# Fitting a helical minibinder to a DUF4304 domain-containing protein

How can a small protein grip a surface where oily side chains, charges and exposed backbone lie side by side? Covering nonpolar groups releases water, but any polar group buried with them needs a new partner. This site on a DUF4304 domain-containing protein poses that problem across strands, loops and helices. All structures and binding effects here are model predictions, and experiments might show otherwise.

Target sequence: MKDIPEKIQKHFEFLFQMGFKISDPISRGGLGNWILYIQSNKFNIKVLQDKNEIYLSLAAPRKSNKKISELQFVSLDSVIGYFSKDLTYQNLKNNSGDIDAQMLKLANVLKSNYNNICLFFEKKKYTLIKEEFEVFLEARRKHFLSPYGYKSKKK

Starting binder, 67 residues: DEVEEDIKKIFKQIDKLIRKAKGNPKKRKKLKRLRKKVEKFEKKYGSFSRDDVNYAQDKVDSIAERA

Backbone model:
Amino acid sequence: MKDIPEKIQKHFEFLFQMGFKISDPISRGGLGNWILYIQSNKFNIKVLQDKNEIYLSLAAPRKSNKKISELQFVSLDSVIGYFSKDLTYQNLKNNSGDIDAQMLKLANVLKSNYNNICLFFEKKKYTLIKEEFEVFLEARRKHFLSPYGYKSKKK
Amino acid sequence: DEVEEDIKKIFKQIDKLIRKAKGNPKKRKKLKRLRKKVEKFEKKYGSFSRDDVNYAQDKVDSIAERA
């Protein structure tokens, strides 16, 4: 609502100091959730609120006349998992639906990984790694959809 | 028109993922709940926006790509 843009400005201030800008107006889906886009020439961020949960996803900058909502977004966790070589990487789940705590944790994760994310979406590098990243995503999906989603045990 | 096509793809994707998640009742339950939410919205309002498609796709991806 009104305070969501203020919370974004507060917790993600470092991004706006780097020239990132909130896309206006804020989009609201009829399915009872809101989406906010933060754009830049380095990469784009989609902030999705689903009830008490906040999700970040990322997209490459686009030179086309495509709307930001039409870009291909991938989850923050999958991008970090890819360059960290960790198939099952997840940032810690937030404590009990506190929106401010979730935004603080996500902002810290994004800040800590900022340079690697910029490198991932660098135009020449992204073109080269995109096929390998898609293979990584498929392996990640197979893992989390399996009955137990677990690592091999020595036996 | 693209929105309508994308919603149809999302229903097919959900049904496929429900089958792939056999033996994973937590994932199947989440996917069925999502499918029902999208179905009820379609019946009540008759149309979807691009942001509705993006939300539904993000939820499908989140269910498929997280513990």
């Amino acid at each position: 609502m009104k305070d969501i843009p203020e919370k974004i400005q507060k917790h993600f201030e470092f991004l706006f100091q780097m020239g990132f800008k909130i896309s206006d107006p804020i989009s609201r889906g009829g399915l009872g959730n809101w989406i906010l886009y933060i754009q830049s020439n380095k990469f784009n961020i989609k902030v999705l609120q689903d009830k008490n949960e906040i999700y970040l996803s990322l997209a490459a900058p686009r030179k086309s006349n495509k709307k930001i909502s039409e870009l291909q977004f991938v989850s923050l966790d999958s991008v970090i998992g890819y360059f960290s070589k960790d198939l099952t990487y997840q940032n810690l789940k937030n404590n009990s639906g506190d929106i401010d705590a979730q935004m603080l944790k996500l902002a810290n994760v994004l800040k800590s990984n900022y340079n690697n994310i910029c490198l991932f979406f660098e135009k020449k590098k992204y073109t080269l790694i995109k096929e390998e990243f898609e293979v990584f995503l498929e392996a990640r999906r197979k893992h989390f959809l399996s009955p137990y989603g677990y690592k091999s045990k020595k036996k | 028109d693209e929105v309508e096509e994308d919603i149809k793809k999302i229903f097919k994707q959900i049904d496929k993922l429900i089958r792939k998640a056999k033996g994973n009742p937590k994932k199947r339950k989440k996917l069925k709940r999502l499918r029902k939410k999208v179905e009820k919205f379609e019946k009540k309002y008759g149309s979807f926006s691009r942001d509705d498609v993006n939300y539904a796709q993000d939820k499908v991806d989140s269910i498929a790509e997280r513990a």

Target residues are always labelled as such; all others belong to the binder. Each design is compared with the parent sequence, the best so far, and its substitutions carry forward only if it becomes the new parent.

## Design 1: Leu17Met, Lys22Pro, Lys59Glu

Leu17 in helix 1 grazes target Leu145, loop residue Lys22 grazes target Pro147, and Lys59 in helix 3 forms a salt bridge with target Asp50. What happens with methionine, proline and glutamate in their places?

Prediction: Computed affinity decreases sharply, and no reliable binding arrangement emerges. Glu59 may repel target Asp50, though the other substitutions could contribute.

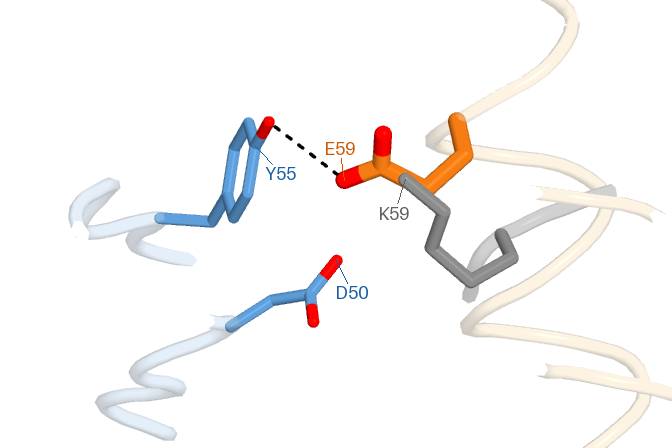
Lys59Glu with target Asp50 and Tyr55, showing the old side chain in gray, the new in orange and target residues in blue. Dashes in these pictures mark polar contacts in a single prediction; the discussion ignores those that don't recur across predictions.

## Design 2: Arg66Thr

Arg66, in the terminal loop, rests against target Tyr55. Can a short, neutral threonine serve here?

Prediction: This substitution is predicted to diminish binding greatly, leaving the binder's placement uncertain. Arginine's reach or charge probably matters.

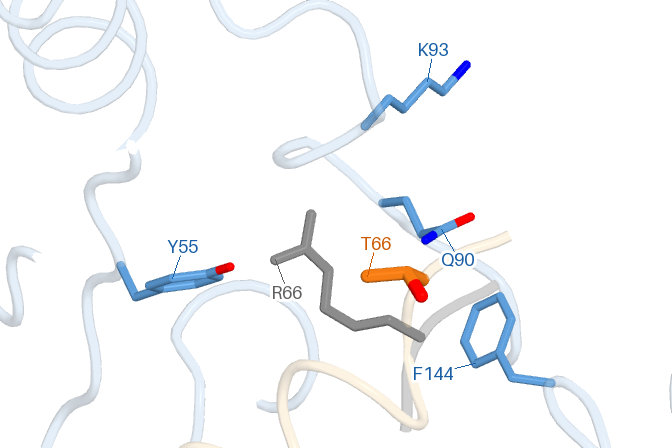
Arg66Thr with target Tyr55, Gln90, Lys93 and Phe144.

## Design 3: Leu17Tyr

Leu17 only brushes target Leu145. What does a larger, aromatic tyrosine do?

Prediction: Modelled affinity increases, and this becomes the parent sequence. Tyr17 lies against target Arg141 and Leu145 and hydrogen-bonds to that arginine. Its ring and hydroxyl seem to suit a helical patch that is both oily and polar.

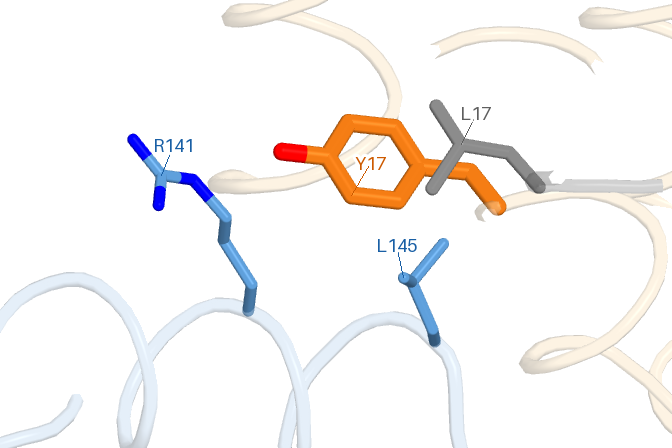
Leu17Tyr with target Arg141 and Leu145.

## Design 4: Asn54Ser, Ala64Arg, Ala67Leu

In helix 3, Asn54 hydrogen-bonds to target Tyr37 and the target Ser69 backbone, while Ala64 touches target Leu145. Terminal Ala67 meets target Gln90 and Phe144. What if the first shrinks to serine and the alanines grow to arginine and leucine?

Prediction: The combination is computed to be very unfavorable, with no dependable complex. Serine may fall short of its partners, or the larger residues may crowd the interface.

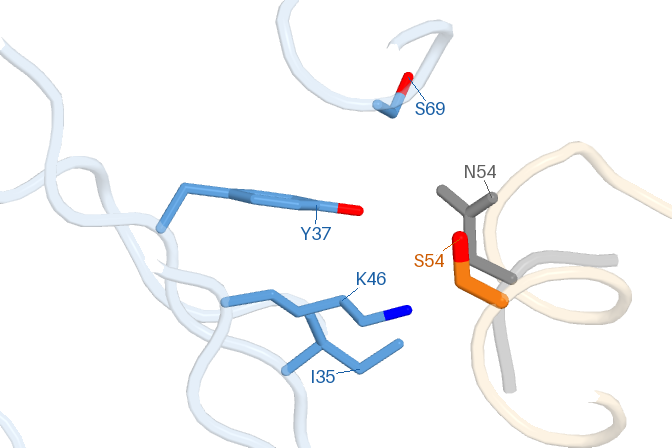
Asn54Ser with target Ile35, Tyr37, Lys46 and Ser69.

## Design 5: Asn24Phe, Asn54His, Glu65Tyr

Loop residue Asn24 hydrogen-bonds to the backbone of target Leu145 and Ser146, Asn54 links target Tyr37 and Ser69, and Glu65 in helix 3 pairs with target Arg141. How do three rings compare?

Prediction: They are predicted to diminish binding. Phe24 touches target Pro147, His54 meets target Lys46 and keeps only the backbone bond, and Tyr65 contacts target Arg141 and Phe144. The new packing apparently cannot repay the lost hydrogen bonds and salt bridge.

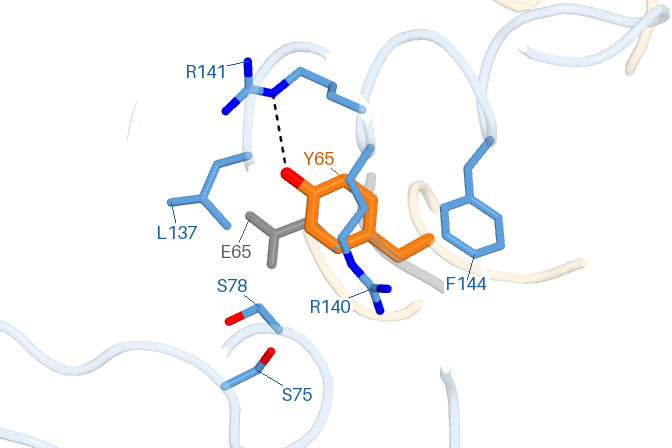
Glu65Tyr with target Arg140, Arg141 and Phe144.

## Design 6: Lys37Arg, Asn54Ala, Ala67Asp

Lys37 in helix 2 leans on target Leu31, Asn54 bonds to target Tyr37 and Ser69, and Ala67 meets target Gln90 and Phe144. What follows from arginine, alanine and aspartate?

Prediction: Expected affinity decreases. Arg37 adds a hydrogen bond to the target Leu31 backbone and Asp67 preserves the terminal contacts, but Ala54 has no lasting partner. That loss is the likeliest cause, although it is not tested alone.

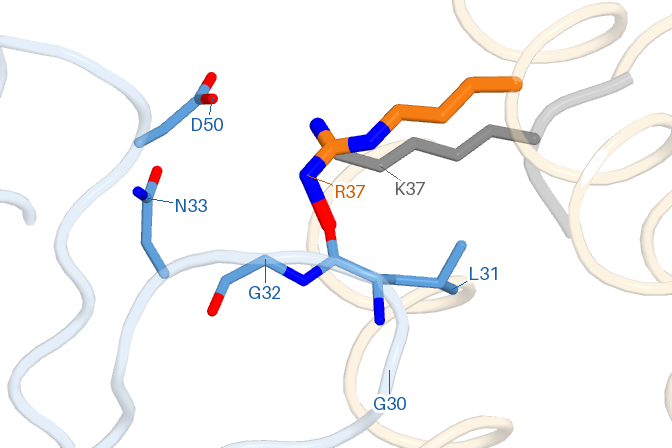
Lys37Arg with target Gly30, Leu31 and Asp50.

## Design 7: Ser47Asp, Lys59Leu, Arg66Asp

Loop residue Ser47 skims target Arg28, Lys59 pairs with target Asp50, and Arg66 now lightly touches target Tyr55, Asp77, Gln90 and Phe144. How do two aspartates and a leucine fare?

Prediction: Computed affinity decreases steeply, and the binder finds no convincing position. Removing two positive charges while adding two negative ones may be costly near the target's aspartates.

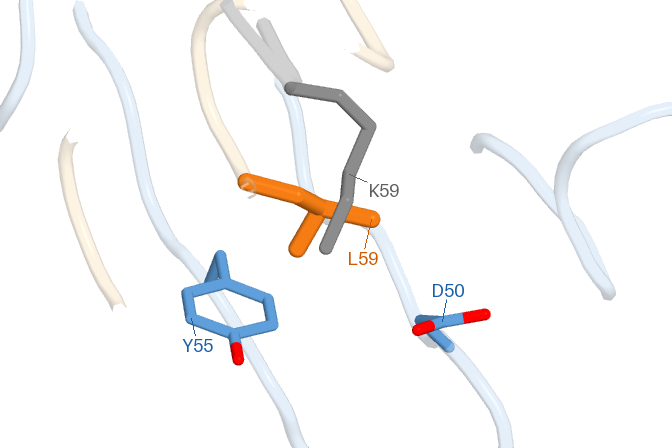
Lys59Leu with target Asp50 and Tyr55.

## Design 8: Tyr17Trp, Lys27Phe, Ser49Asp

Tyr17 holds target Arg141 and Leu145, Lys27 in helix 2 grazes target Phe144, and loop residue Ser49 grazes target Arg28. What do tryptophan, phenylalanine and aspartate bring?

Prediction: The set is computed to be strongly unfavorable. The binder shifts, with both rings against target Leu145 and Tyr148 and Asp49 paired with target Arg28. Tyr17's hydrogen bond and Lys37's contact with target Leu31 disappear, suggesting that the new contacts displace more useful ones.

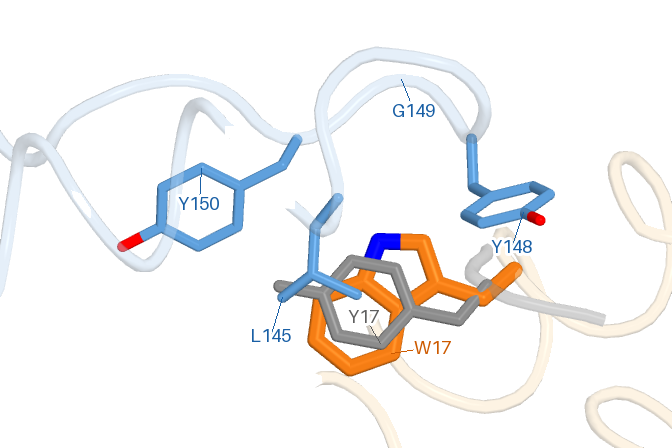
Tyr17Trp with target Leu145, Tyr148 and Tyr150, the old binder overlaid on the new pose.

## Design 9: Arg50Ile, Tyr55Leu, Ala67Ser

In helix 3, Arg50 touches target Ser69 and Glu70, while Tyr55 covers target Leu31, Gly32 and Leu48 and hydrogen-bonds to target Asp50 and the target Leu31 backbone. Ala67 meets target Gln90 and Phe144. Do isoleucine, leucine and serine suit these places?

Prediction: Together they are predicted to diminish binding. Ser67 adds a hydrogen bond to target Gln90, but Ile50 disengages, and Leu55 lies against target Arg28, Leu31 and Ile35. Tyr17 also loses target Arg141, so the cost may be spread widely.

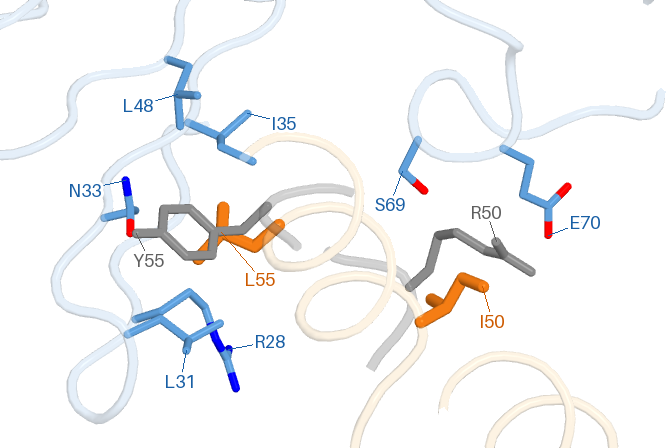
Tyr55Leu and Arg50Ile with target Arg28, Leu31, Ile35, Ser69 and Glu70.

## Design 10: Arg66Tyr

Arg66 makes only glancing contact with target Tyr55, Asp77, Gln90 and Phe144. What does a tyrosine ring change?

Prediction: Modelled affinity decreases markedly. Tyr66 settles against target Gln90 and Leu92, while distant contacts lapse, including Lys20's salt bridge to target Glu138. Arginine's charge may help, but its sparse contacts do not explain so large an effect.

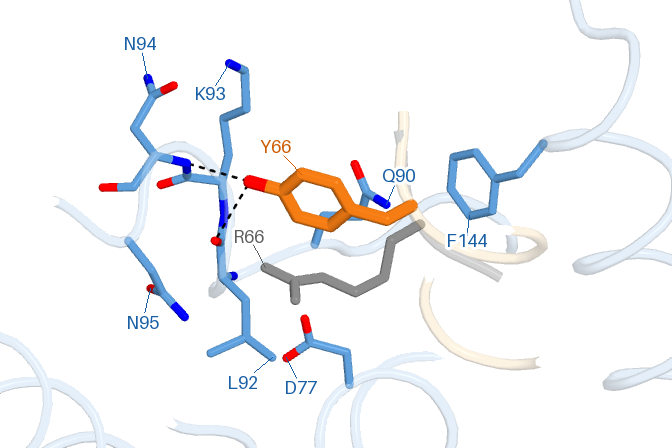
Arg66Tyr with target Asp77, Gln90, Leu92 and Phe144.

## Design 11: Asp51Thr, Asn54Trp, Ala67His

Asp51 in helix 3 touches target Ile26 and, like Asn54, hydrogen-bonds to target Tyr37. Ala67 rests on target Phe144. What comes of threonine, tryptophan and histidine?

Prediction: This trio is computed to be highly unfavorable. Thr51 touches target Gly29, Trp54 covers target Ile26, Ile35 and Ser69, and His67 loses target Phe144. Bulk seems a poor replacement for the hydrogen bonds here.

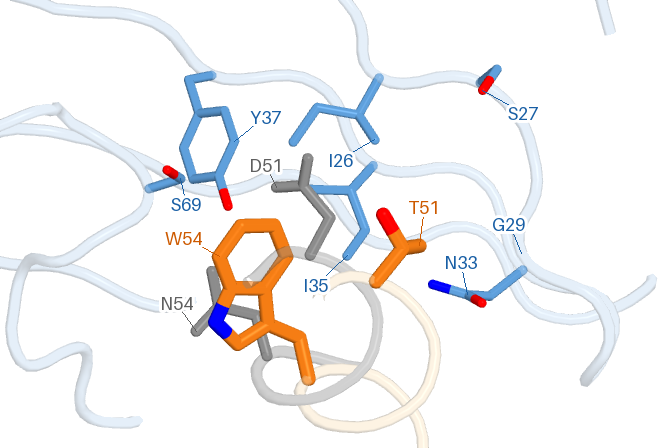
Asn54Trp and Asp51Thr with target Ile26, Gly29, Ile35, Tyr37 and Ser69.

## Design 12: Tyr17Glu, Lys20Glu, Lys37Arg

Tyr17 contacts target Arg141 and Leu145, its helix 1 neighbor Lys20 pairs with target Glu138, and Lys37 touches target Leu31. What is the effect of two glutamates and an arginine?

Prediction: Computed affinity decreases greatly, with no trustworthy bound structure. Losing the tyrosine ring is one plausible cause, but the substitutions are not separated.

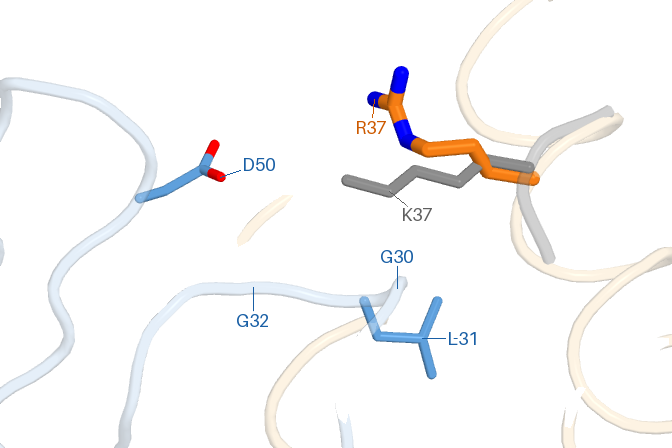
Lys37Arg with target Leu31 and Asp50, the variant overlaid on the parent's pose.

## Design 13: Tyr55Arg

Tyr55 sits among target Leu31, Gly32 and Leu48 and hydrogen-bonds to target Asp50. How does a positive arginine behave here?

Prediction: It is predicted to diminish binding. Instead of pairing with target Asp50, Arg55 hydrogen-bonds to target Ser27 and leaves target Leu48. This largely nonpolar spot probably prefers an aromatic ring.

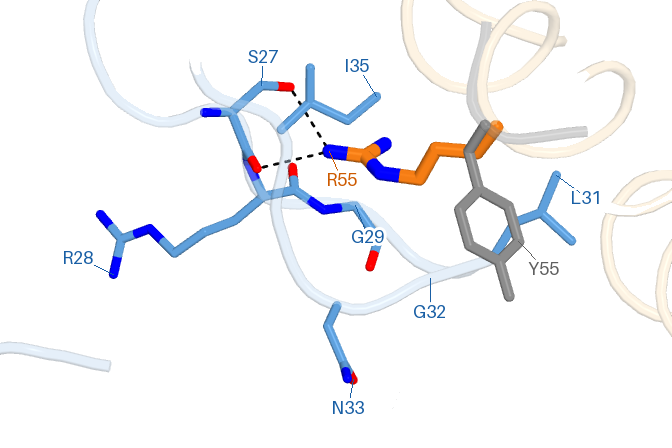
Tyr55Arg with target Ser27, Arg28, Leu31 and Ile35.

## Design 14: Lys37Met

Lys37 lies against target Leu31. Can methionine, similar in size but uncharged, take over?

Prediction: The swap is computed to be very unfavorable, and no well-defined complex results. Lysine evidently offers more than packing, perhaps an attraction to nearby target Asp50.

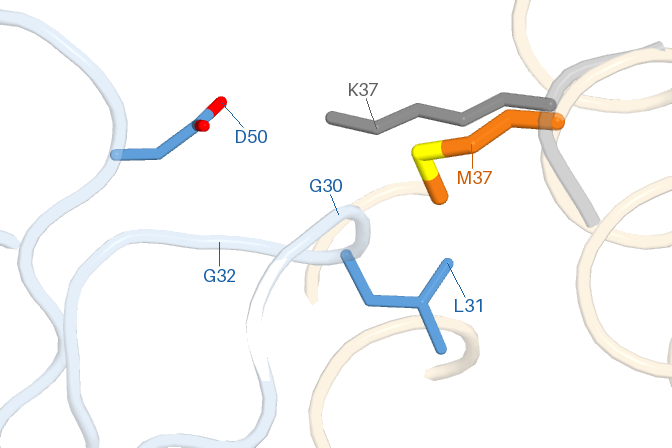
Lys37Met with target Leu31 and Asp50, the variant overlaid on the parent's pose.

## Design 15: Lys20Ser, Tyr55Arg, Glu65Leu

Lys20 and Glu65 form salt bridges with target Glu138 and Arg141, and Tyr55 spans target Leu31, Leu48 and Asp50. Where do serine at 20, arginine at 55 and leucine at 65 lead?

Prediction: Expected affinity decreases. Both bridges go, although Leu65 still touches target Arg140 and Arg141, and Arg55 again turns to target Ser27. Design 13 suggests that the arginine explains at least part of the decline.

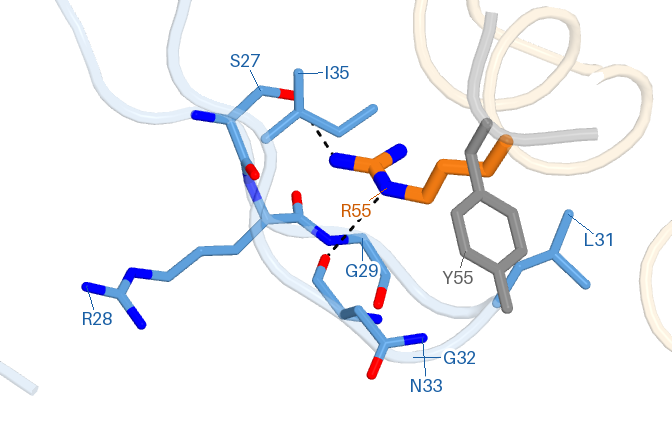
Tyr55Arg with target Ser27, Arg28, Leu31 and Ile35.

## Design 16: Tyr17Trp, Leu31Ala, Asp51Asn

Tyr17 engages target Arg141 and Leu145, the binder's own Leu31 in helix 2 brushes target Leu145, and Asp51 meets target Ile26 and Tyr37. How do tryptophan, alanine and asparagine perform?

Prediction: They are predicted to diminish binding severely, leaving the placement unresolved. Tryptophan may fit poorly, alanine may loosen the helical bundle, or position 51 may need its charge.

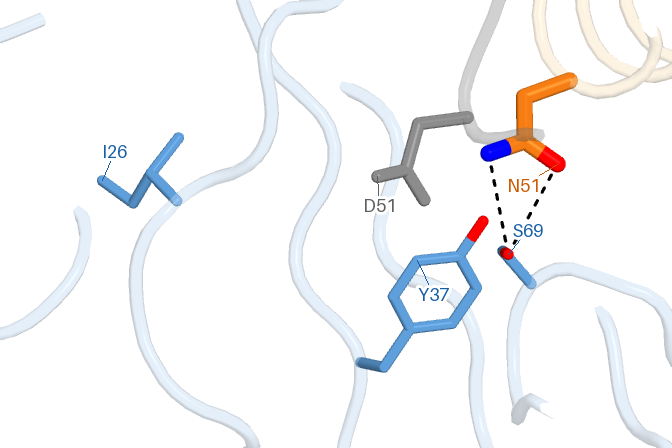
Asp51Asn with target Ile26, Tyr37 and Ser69.

## Design 17: Glu2Lys, Asp51Glu, Tyr55Phe

Glu2 in helix 1 has no regular target partner, Asp51 hydrogen-bonds to target Tyr37, and Tyr55 hydrogen-bonds to target Leu31 and Asp50. What happens with lysine, a longer acid and a ring without its hydroxyl?

Prediction: The combination is predicted to boost binding and becomes the parent sequence. Phe55 nestles among target Leu31, Gly32, Trp34, Ile35 and Leu48, Glu51 touches target Ile26, and Lys2 stays free. Fuller nonpolar packing plausibly outweighs the lost hydrogen bonds, though no single substitution can claim the gain.

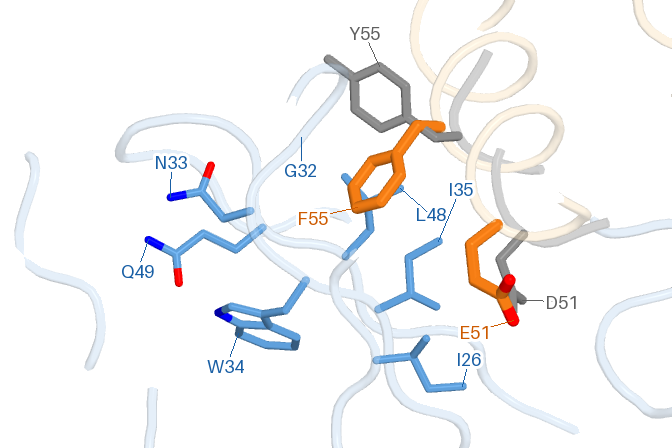
Tyr55Phe and Asp51Glu with target Ile26, Trp34, Ile35 and Leu48.

## Design 18: Tyr17Gln, Arg50Lys, Arg66Val

Tyr17 holds target Arg141 and Leu145, Arg50 touches target Ser69, and Arg66 hovers by target Tyr55 and Asp77. Are glutamine, lysine and valine suitable here?

Prediction: Modelled affinity decreases sharply, with no credible bound arrangement. Both Tyr17 and Arg66 may be missed, in keeping with earlier substitutions there.

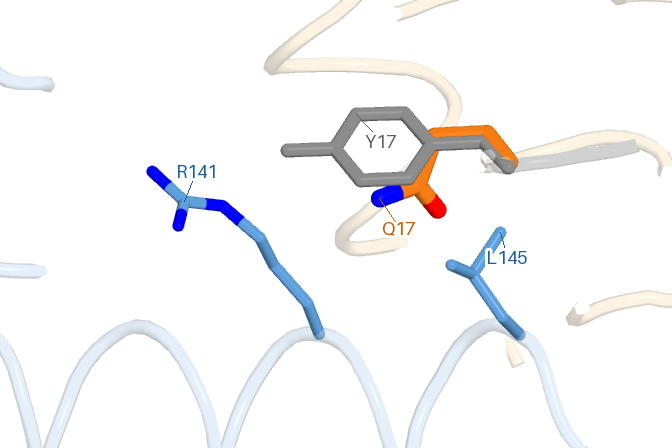
Tyr17Gln with target Arg141 and Leu145, the variant overlaid on the parent's pose.

## Design 19: Lys20Glu, Leu34Tyr, Lys37Arg

Lys20 pairs with target Glu138, Leu34 in helix 2 has no persistent target contact, and Lys37 rests on target Leu31. What do glutamate, tyrosine and arginine do together?

Prediction: They are computed to be favorable and are kept. Arg37 hydrogen-bonds to the target Leu31 backbone and takes over from Lys59 in pairing with target Asp50, while Tyr34 just grazes target Leu31. These gains may offset placing Glu20 near target Glu138 and Arg37 near target Lys51. Design 12 shares two of these substitutions, which casts suspicion on its Tyr17Glu, although the backgrounds differ.

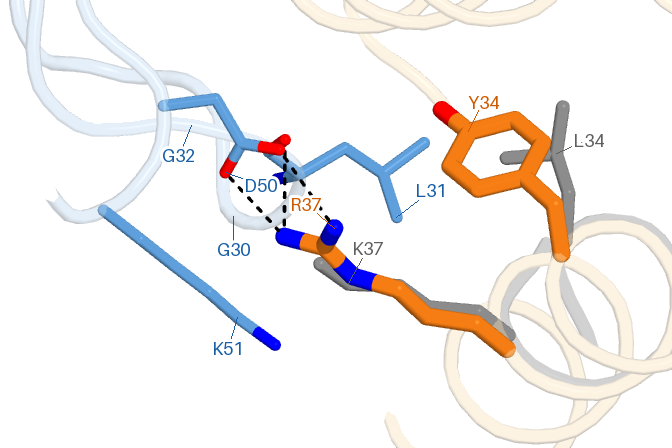
Lys37Arg and Leu34Tyr with target Leu31, Asp50 and Lys51.

## The resulting binder

Design 19 is the best overall, with a confidently modelled interface and predicted binding far better than at the start. It carries Glu2Lys, Leu17Tyr, Lys20Glu, Leu34Tyr, Lys37Arg, Asp51Glu and Tyr55Phe.

Final sequence: DKVEEDIKKIFKQIDKYIREAKGNPKKRKKLKRYRKRVEKFEKKYGSFSREDVNFAQDKVDSIAERA

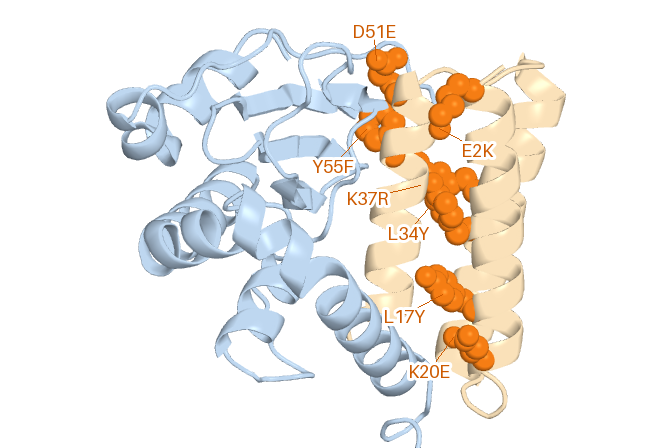
The whole final complex, with the target pale blue, the binder pale orange and side chains that differ from the start as orange spheres.

## What this target wants

The predictions favor two aromatic anchors: tyrosine at 17 against target Arg141 and Leu145, and phenylalanine at 55 among target Leu31, Trp34, Ile35 and Leu48. Only the tyrosine's benefit is shown in isolation.

Around them, the predictions favor a long positive side chain at 37 near target Leu31 and Asp50, an acid at 51, a compact hydrogen-bonding asparagine at 54, and arginine at 66 despite its few contacts. Asn24 and Asp52 hold the target's backbone, while Asp58 and Glu65 pair with target Lys46 and Arg141.

The clearest predicted liabilities are methionine at 37, arginine at 55 and replacement of Arg66. Combinations that replace Tyr17, Asn54, Lys59 or Glu65 also lower predicted affinity, even when they add contacts elsewhere.